Antibody Fv replacements against a DUF2383 protein

The target was a DUF2383 domain-containing protein from Alcaligenaceae. Its site was a largely helical surface, with histidines and charged side chains set among hydrophobic ones.

Target sequence: MNANDHRLVMTELDALKQQVVSTIQKFEAAGLTAMLKDDYVALHTLEHRIMEMHHAHACAVETEHLHGVAVHEPD

Starting Fv: VH: EVQLVQSGAEVKKPGESLKISCKGSGYTSTSHWTGWVRQMPGKGLEWMGVIYLGYSETRYSPSFQGQVTISADKSISTAYLQWSSLKASDTAMYYCARFVFGVNPKNLFKPKEVWGKGTTVTVSS VL: QSVLTQPPSASGTPGQRVTISCSGSSSDIENSYIYWYQQLPGTAPKLFIYRLLFRPSGVPDRFSGSKSGTSASLAISGLRSEDEADYYCAAYDSNTYRSVFGTGTKVTVL

The predicted pose of the binder on its target:
Amino acid sequence: MNANDHRLVMTELDALKQQVVSTIQKFEAAGLTAMLKDDYVALHTLEHRIMEMHHAHACAVETEHLHGVAVHEPD
Amino acid sequence: EVQLVQSGAEVKKPGESLKISCKGSGYTSTSHWTGWVRQMPGKGLEWMGVIYLGYSETRYSPSFQGQVTISADKSISTAYLQWSSLKASDTAMYYCARFVFGVNPKNLFKPKEVWGKGTTVTVSS
Amino acid sequence: QSVLTQPPSASGTPGQRVTISCSGSSSDIENSYIYWYQQLPGTAPKLFIYRLLFRPSGVPDRFSGSKSGTSASLAISGLRSEDEADYYCAAYDSNTYRSVFGTGTKVTVL
């Protein structure tokens, strides 16, 4: 992938993250965080995963090396 | 037992450069945001910016964009805050913190935000 | 223009409920996660409320956060002398990874 391809993916990931964050905040406003705790946790998990993908593409843009897409090792 | 150890107090003159550090211990992960907070004497907290150690990605407050440089050396779990030319108005306490936003879901209900004890920077003629 | 305004002070007697407001634009509050910090004199801030719902280990459940429109609030029920401190709200925008602190509120226990 060239740098423009990475930036395109980052733009789509930003849009997806905005939708996930909006959904989390709707859960909070509706008082659903305890009743739907597993779904609430899953939404936060998804937000974190999107952030990791975005960071990996940002890194690929900066390096311009052909090393493989770095799989960020989770803690 | 996770700790952030900040570098010692600094006394500087206007125009001098400075680089202060924030070293993490008790963990090896780079999947977190580390950032800097200014508190001028008798004033409130000011969020300066953050770096994601895994990818060295930075974000700055608009008030601090172009005024400081935030960097990291992930091999030693250390973040840095740097000025190329200090001003008297840079006199403040500077805290570093490992922020919980963007935290791994395993820790969502038990967030562990860690703060350093602060580095006092005094800039005077 | 991200400005989170808090009252400069708030006070109560032991056992009372104290509420601290945090006001901003709709984009600063509605689209952000809200955090609350306690700062004791001479010490680093300590996170008390994370993402509206979560209290770190060691933070009493008498501290609670809420959000409505362009305002967020920290409530301290059963006020105790050890609650005398400075309190800061913060708004975190998960899309940009940027935060802003509120102006701070000094809580006094009478």

HC and LC mark the binder's heavy and light chains, each numbered sequentially, and residues without a chain label belong to the target. All structures were computer models, and effects on binding were predicted from them, not measured.

At the start, LC Y33 and LC R51 both engaged target H44 and E47. The second LC loop also reached E28, T33 and Y40, while the third touched K17, E47, M51 and H55. HC W33, HC Y52 and HC Y55 gathered around H55, and the third HC loop ran along the helix from K37 to H48.

Trial 1 combined HC G102S, LC Y33I and LC R51G, and computed binding went down relative to the start. LC Y33 had rested against I24, H44 and E47 and hydrogen-bonded to E47, while LC R51 had formed a hydrogen bond to H44 and a salt bridge to E47. The variant could not be placed reliably. Losing both ring and charge was a plausible cause, although the serine near H48 and M51 may have contributed.

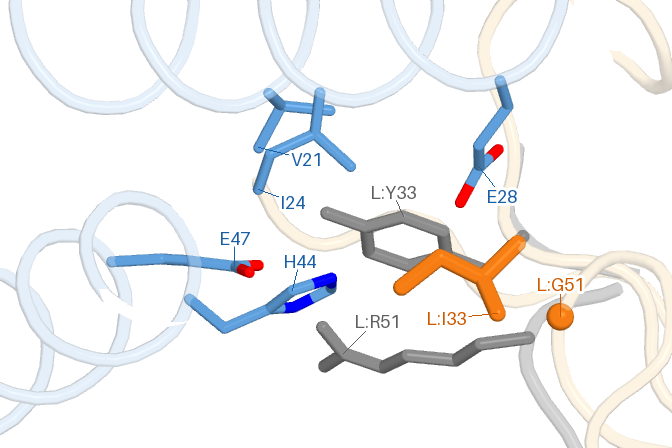
LC Y33I and LC R51G laid onto the earlier pose near H44 and E47, with old side chains gray, new ones orange and target residues blue. Only one of the repeated predictions is pictured each time, with dashes for its possible hydrogen bonds; the text counts only contacts that most of the models share.

Trial 2 made HC S31D, LC Y33L and LC Y97W, which underperformed the start in silico. HC S31 had no stable contact, but LC Y97 had hydrogen-bonded to K17 and lain against M51 and H55. No dependable pose emerged, so damage at the tyrosine sites was only an inference.

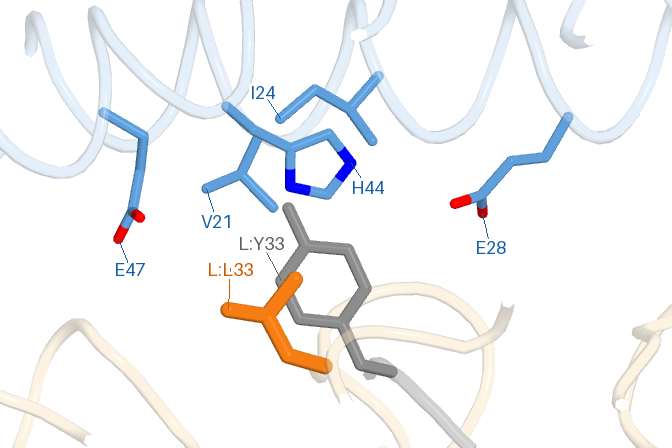
LC Y33L beside target I24, H44 and E47.

Trial 3 introduced HC Y55N, HC N104D and LC L53I, and computed binding went up sharply. HC N55 lay against C59 and E62, where the tyrosine had covered H55 and C59. HC D104 settled against H48, which the asparagine had only grazed, and a carboxylate may suit that histidine. LC I53 kept Y40 but left T33. Nearby, HC V103 gained H44, while HC P105 lost H48, HC L108 lost H44 and HC F109 lost V41. No single replacement could be credited, and all three were carried forward as the best design so far.

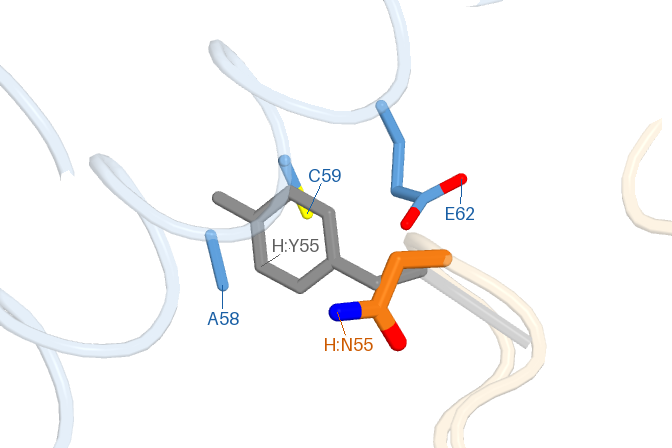
HC Y55N near target C59 and E62, with the old binder laid onto the new pose.

Trial 4 paired HC L53P with LC L52N and was strongly disfavored by the calculation. LC L52 had leaned on E28, whereas HC L53 had no lasting target contact. The new pose was uncertain, but proline restricts the backbone and may have distorted the loop carrying HC Y52 and HC N55.

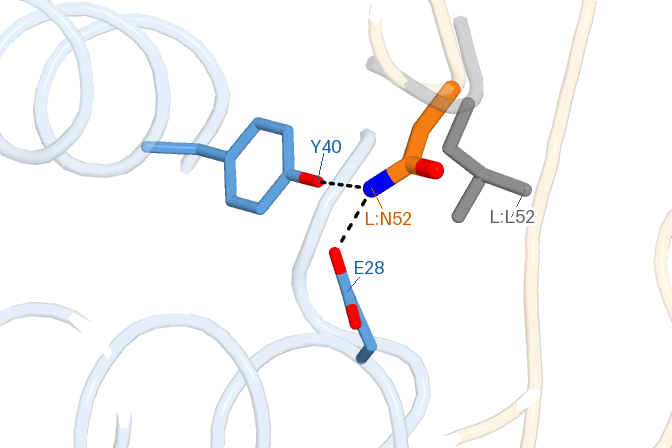
LC L52N with target E28 and Y40.

Trial 5 tried LC S32M with LC L52N, and computed binding fell steeply. LC N52 exchanged the leucine's packing for hydrogen bonds to E28 and Y40, while LC M32 lost the serine's faint touch on Q25. Elsewhere, HC V103 left H44 and LC K67 left E28, although HC L108 and HC F109 regained contacts. These mixed changes did not explain so large a drop; the bulkier methionine may have unsettled its loop.

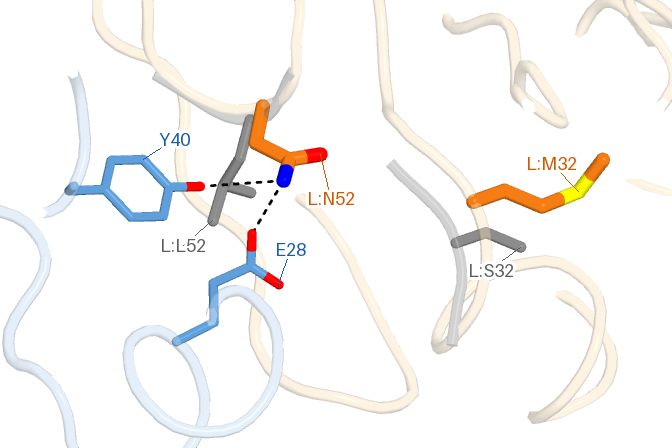
LC L52N and LC S32M, shown with target E28 and Y40.

Trial 6 brought together LC N31D, LC L52F and LC S94K, a set expected to hurt considerably. LC N31 had made a backbone hydrogen bond to Q25, LC L52 had touched E28, and LC S94 had bonded to both K17 and E47. No trustworthy pose was found. Crowding by the larger side chains, or repulsion between the new lysine and K17, remained possible explanations.

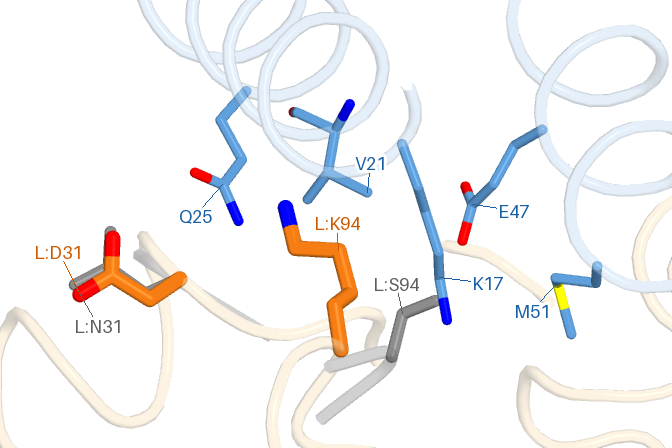
LC S94K and LC N31D laid onto the earlier pose near target K17, Q25 and E47.

Trial 7 made HC T28S, HC V103F and LC N31R, leaving computed binding about level. HC V103 had contacted H44 and T45; the phenylalanine covered V41 and H44 and made a backbone hydrogen bond to H48. LC R31 preserved the backbone bond to Q25, and HC S28 only brushed E73. The exchange brought no clear benefit and was not kept.

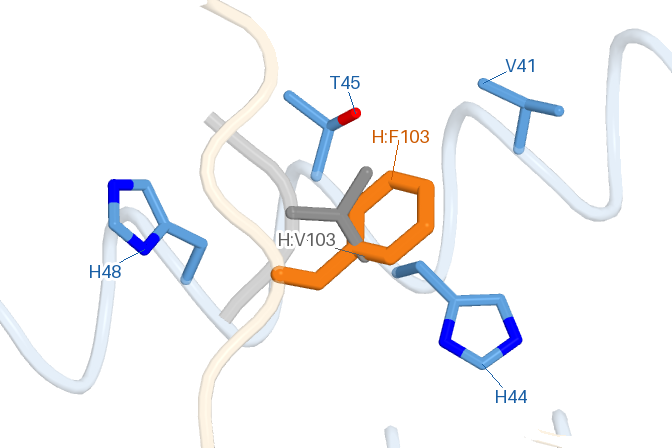
HC V103F among target V41, H44, T45 and H48.

Trial 8, LC N31Y with LC F54A, underperformed badly in silico. LC F54 had spread across Y40, V41 and H44, a patch that alanine's methyl group could hardly cover. That loss seemed a likely cause, but without a reliable pose, disruption of the bond from LC N31 to Q25 could not be excluded.

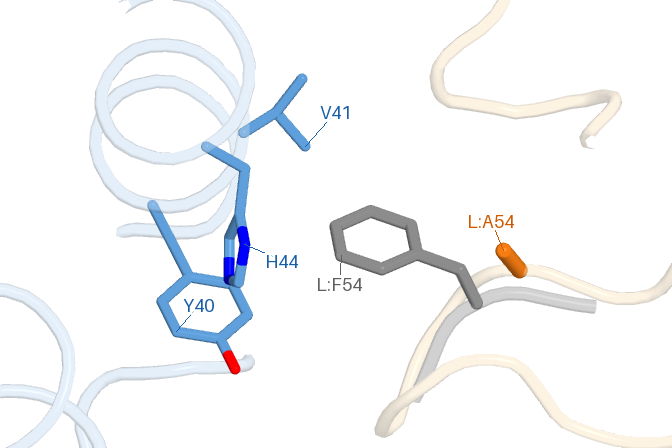
LC F54A laid onto the earlier pose beside target Y40, V41 and H44.

Trial 9 combined HC G102F, LC Y33H and LC I53Y, which the calculation heavily disfavored. The variant had no well-defined placement. Histidine offered a smaller, more polar ring where LC Y33 had met I24, H44 and E47. The other replacements added bulk near H48, M51 and Y40, so any of the three could have spoiled the fit.

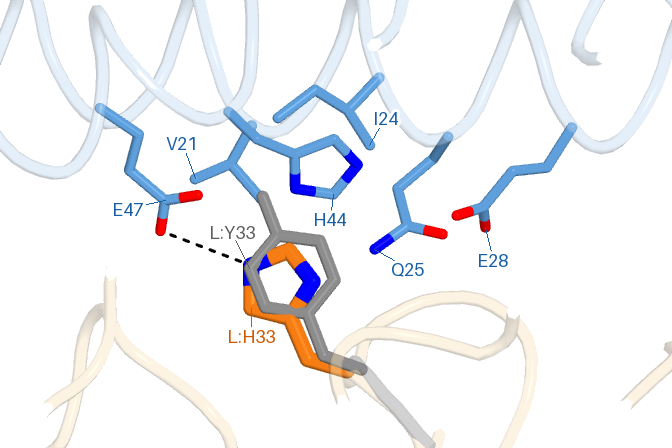
LC Y33H near target I24, H44 and E47.

Trial 10 introduced HC N55S, HC D104G and LC S94R, and computed binding probably went down. HC S55 lost C59 and only skimmed E62, while HC G104 scarcely reached H48. LC R94 kept the backbone bond to K17 and traded the hydrogen bond to E47 for contact with V21 and Q25 and a salt bridge to E28. That bridge apparently did not offset the losses, and the trial 3 design stayed.

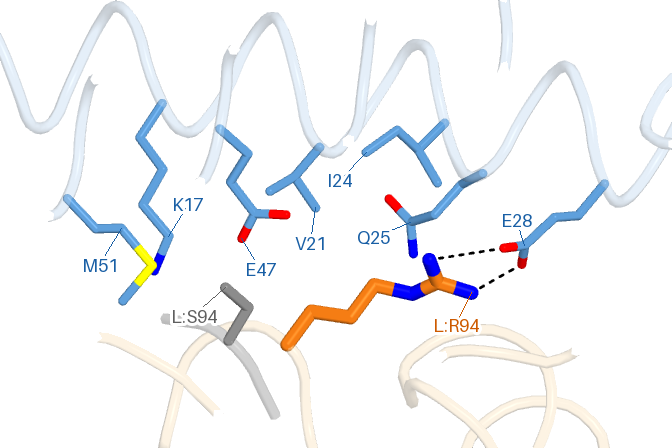
LC S94R with target K17, V21, Q25, E28 and E47.

Trial 11 made HC V103S, LC L52Y and LC N95H, together expected to hurt greatly. Serine reduced the nonpolar surface that had met H44 and T45, tyrosine added bulk by E28, and histidine replaced an asparagine that lightly touched K17, Q18 and V21. The pose was too uncertain to separate these effects.

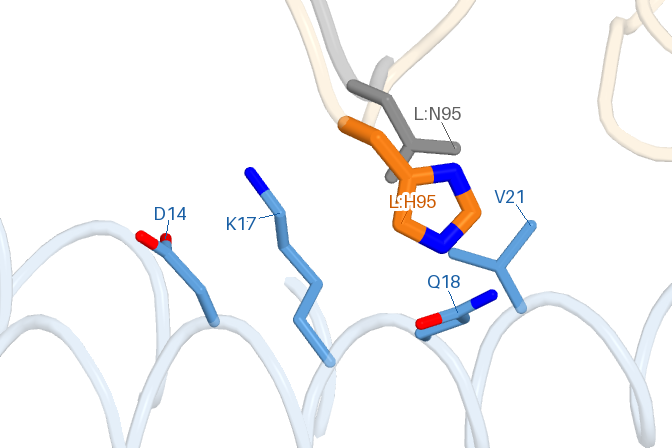
LC N95H beside target D14, K17, Q18 and V21.

Trial 12 paired LC Y33V with LC F54R, and computed binding dropped far below the best design so far. Both original rings had rested on H44, with LC F54 also covering Y40 and V41. The new contacts could not be established, but a short valine and a charged arginine were presumably poor substitutes for those broad surfaces.

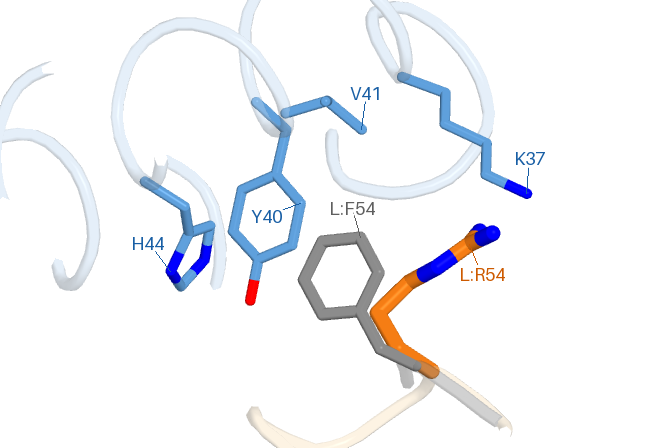
LC F54R laid onto the earlier pose near target Y40, V41 and H44.

Trial 13 tried HC G102D, LC N31R and LC R51A and underperformed by a wide margin in silico. It yielded no credible pose. Because LC N31R had been tolerated in trial 7, suspicion fell on the loss of LC R51's bonds to H44 and E47, or on the aspartate near H48 and M51. As in trial 1, the arginine and glycine changed together.

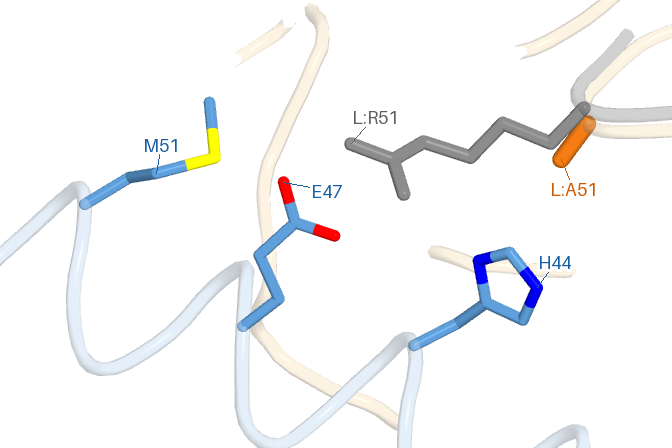
LC R51A laid onto the earlier pose by target H44, E47 and M51.

Trial 14 combined HC L108P with LC L52N and was favored by the calculation. LC N52 hydrogen-bonded to E28 and Y40, where leucine had simply rested on E28, and an amide plausibly suited these polar partners. HC P108 grazed V41, as its leucine had. Contacts from LC N31 to Q25 and LC F54 to Y40 lapsed, as did the packing of LC K67 against E28. Since LC L52N also appeared in trials 4 and 5, the accompanying replacements evidently mattered, and the proline may have helped by shaping its loop. Both replacements entered the best design so far.

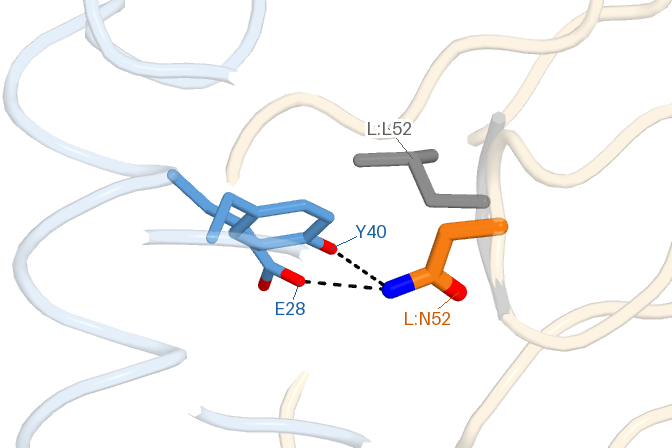
LC L52N alongside target E28 and Y40.

Trial 15 added HC V100I and HC V103F to that design, and computed binding went down. HC F103 again exchanged T45 for V41, kept H44 and made a backbone bond to H48. HC P105 regained H48 and LC F54 regained Y40, so the contacts did not explain the decline. HC I100, like the valine, had no steady hold on the target, and any effect of it was presumably indirect.

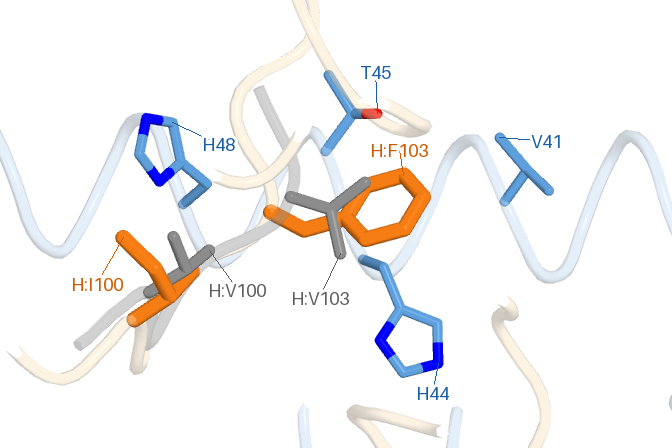
HC V103F and HC V100I with target V41, H44, T45 and H48.

Trial 16 made HC F101V and LC Y33R, a pair strongly disfavored by the calculation. LC R33 kept I24 and formed a salt bridge to E47, but lost the tyrosine's packing against H44 and E47. HC V101 met H48, whereas the phenylalanine had brushed M51. Hydrogen bonds also appeared elsewhere, suggesting that added polar contacts could not make up for removing one or both rings.

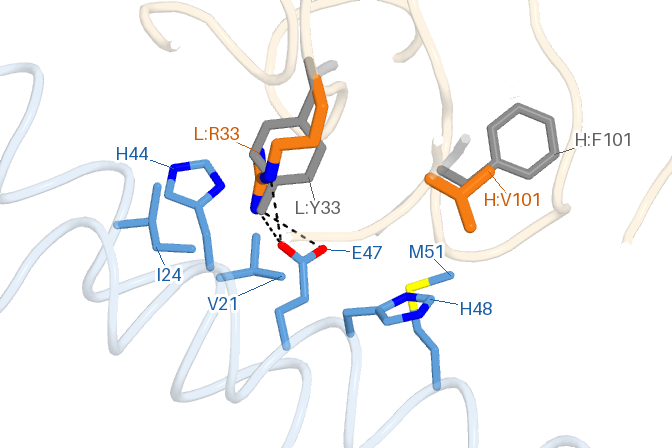
LC Y33R and HC F101V near target I24, H44, E47 and H48.

Trial 17 paired HC F109D with LC Y33F, and computed binding was essentially unchanged. LC F33 retained the packing against I24, H44 and E47 without the hydrogen bond, suggesting that the ring mattered more than the hydroxyl. HC D109 gave up marginal contacts with K37 and V41. New hydrogen bonds from HC W33 to H55 and LC Y97 to K17 may have compensated for these losses. Neither replacement was kept.

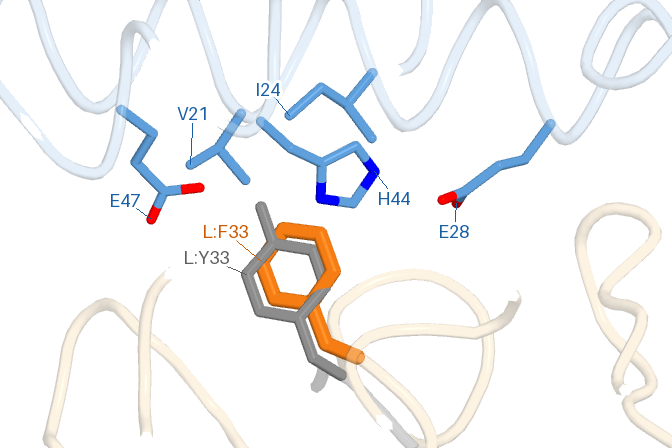
LC Y33F beside target I24, H44 and E47.

The best design overall came from trial 14 and carried HC Y55N, HC N104D, HC L108P, LC L52N and LC L53I. It far outperformed the start in silico, with moderate confidence in its predicted interface.

Final Fv: VH: EVQLVQSGAEVKKPGESLKISCKGSGYTSTSHWTGWVRQMPGKGLEWMGVIYLGNSETRYSPSFQGQVTISADKSISTAYLQWSSLKASDTAMYYCARFVFGVDPKNPFKPKEVWGKGTTVTVSS VL: QSVLTQPPSASGTPGQRVTISCSGSSSDIENSYIYWYQQLPGTAPKLFIYRNIFRPSGVPDRFSGSKSGTSASLAISGLRSEDEADYYCAAYDSNTYRSVFGTGTKVTVL

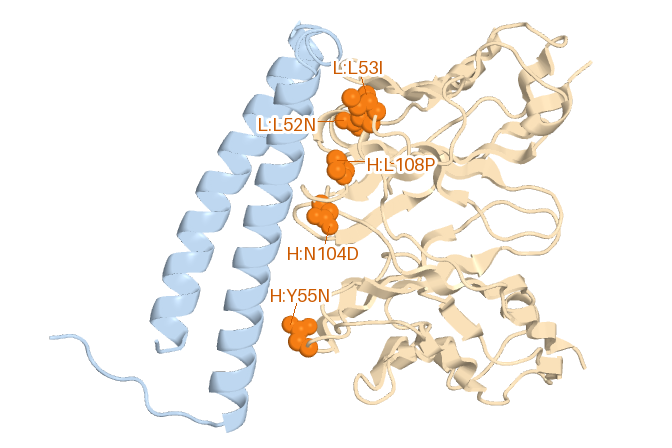
The whole final complex, with the target pale blue, the binder pale orange and side chains that differ from the start as orange spheres.

For this target, the predictions favored an interface centered on H44 and E47. That meant tyrosine or phenylalanine at LC 33, arginine at LC 51 to pair with E47, and phenylalanine at LC 54 over V41 and H44. Around this center they favored a small serine at LC 94 bonding to K17 and E47, and valine at HC 103 against H44 and T45, where phenylalanine brought no gain. HC W33 and HC Y52 covered H55 but were never varied.

The predicted gains came in sets. One joined a smaller polar HC N55 near C59, an acidic HC D104 near H48 and a branched LC I53 on Y40. The other joined a hydrogen-bonding LC N52 at E28 and Y40 with HC P108. The calculation disfavored combinations that put aliphatic residues, histidine or arginine at LC 33, stripped LC R51 or LC F54, enlarged HC G102, or placed aromatic rings at LC 52. Long basic side chains at LC 94 also looked unfavorable. Each of these preferences was inferred from grouped replacements, and an added salt bridge or hydrogen bond was no guarantee of better computed binding.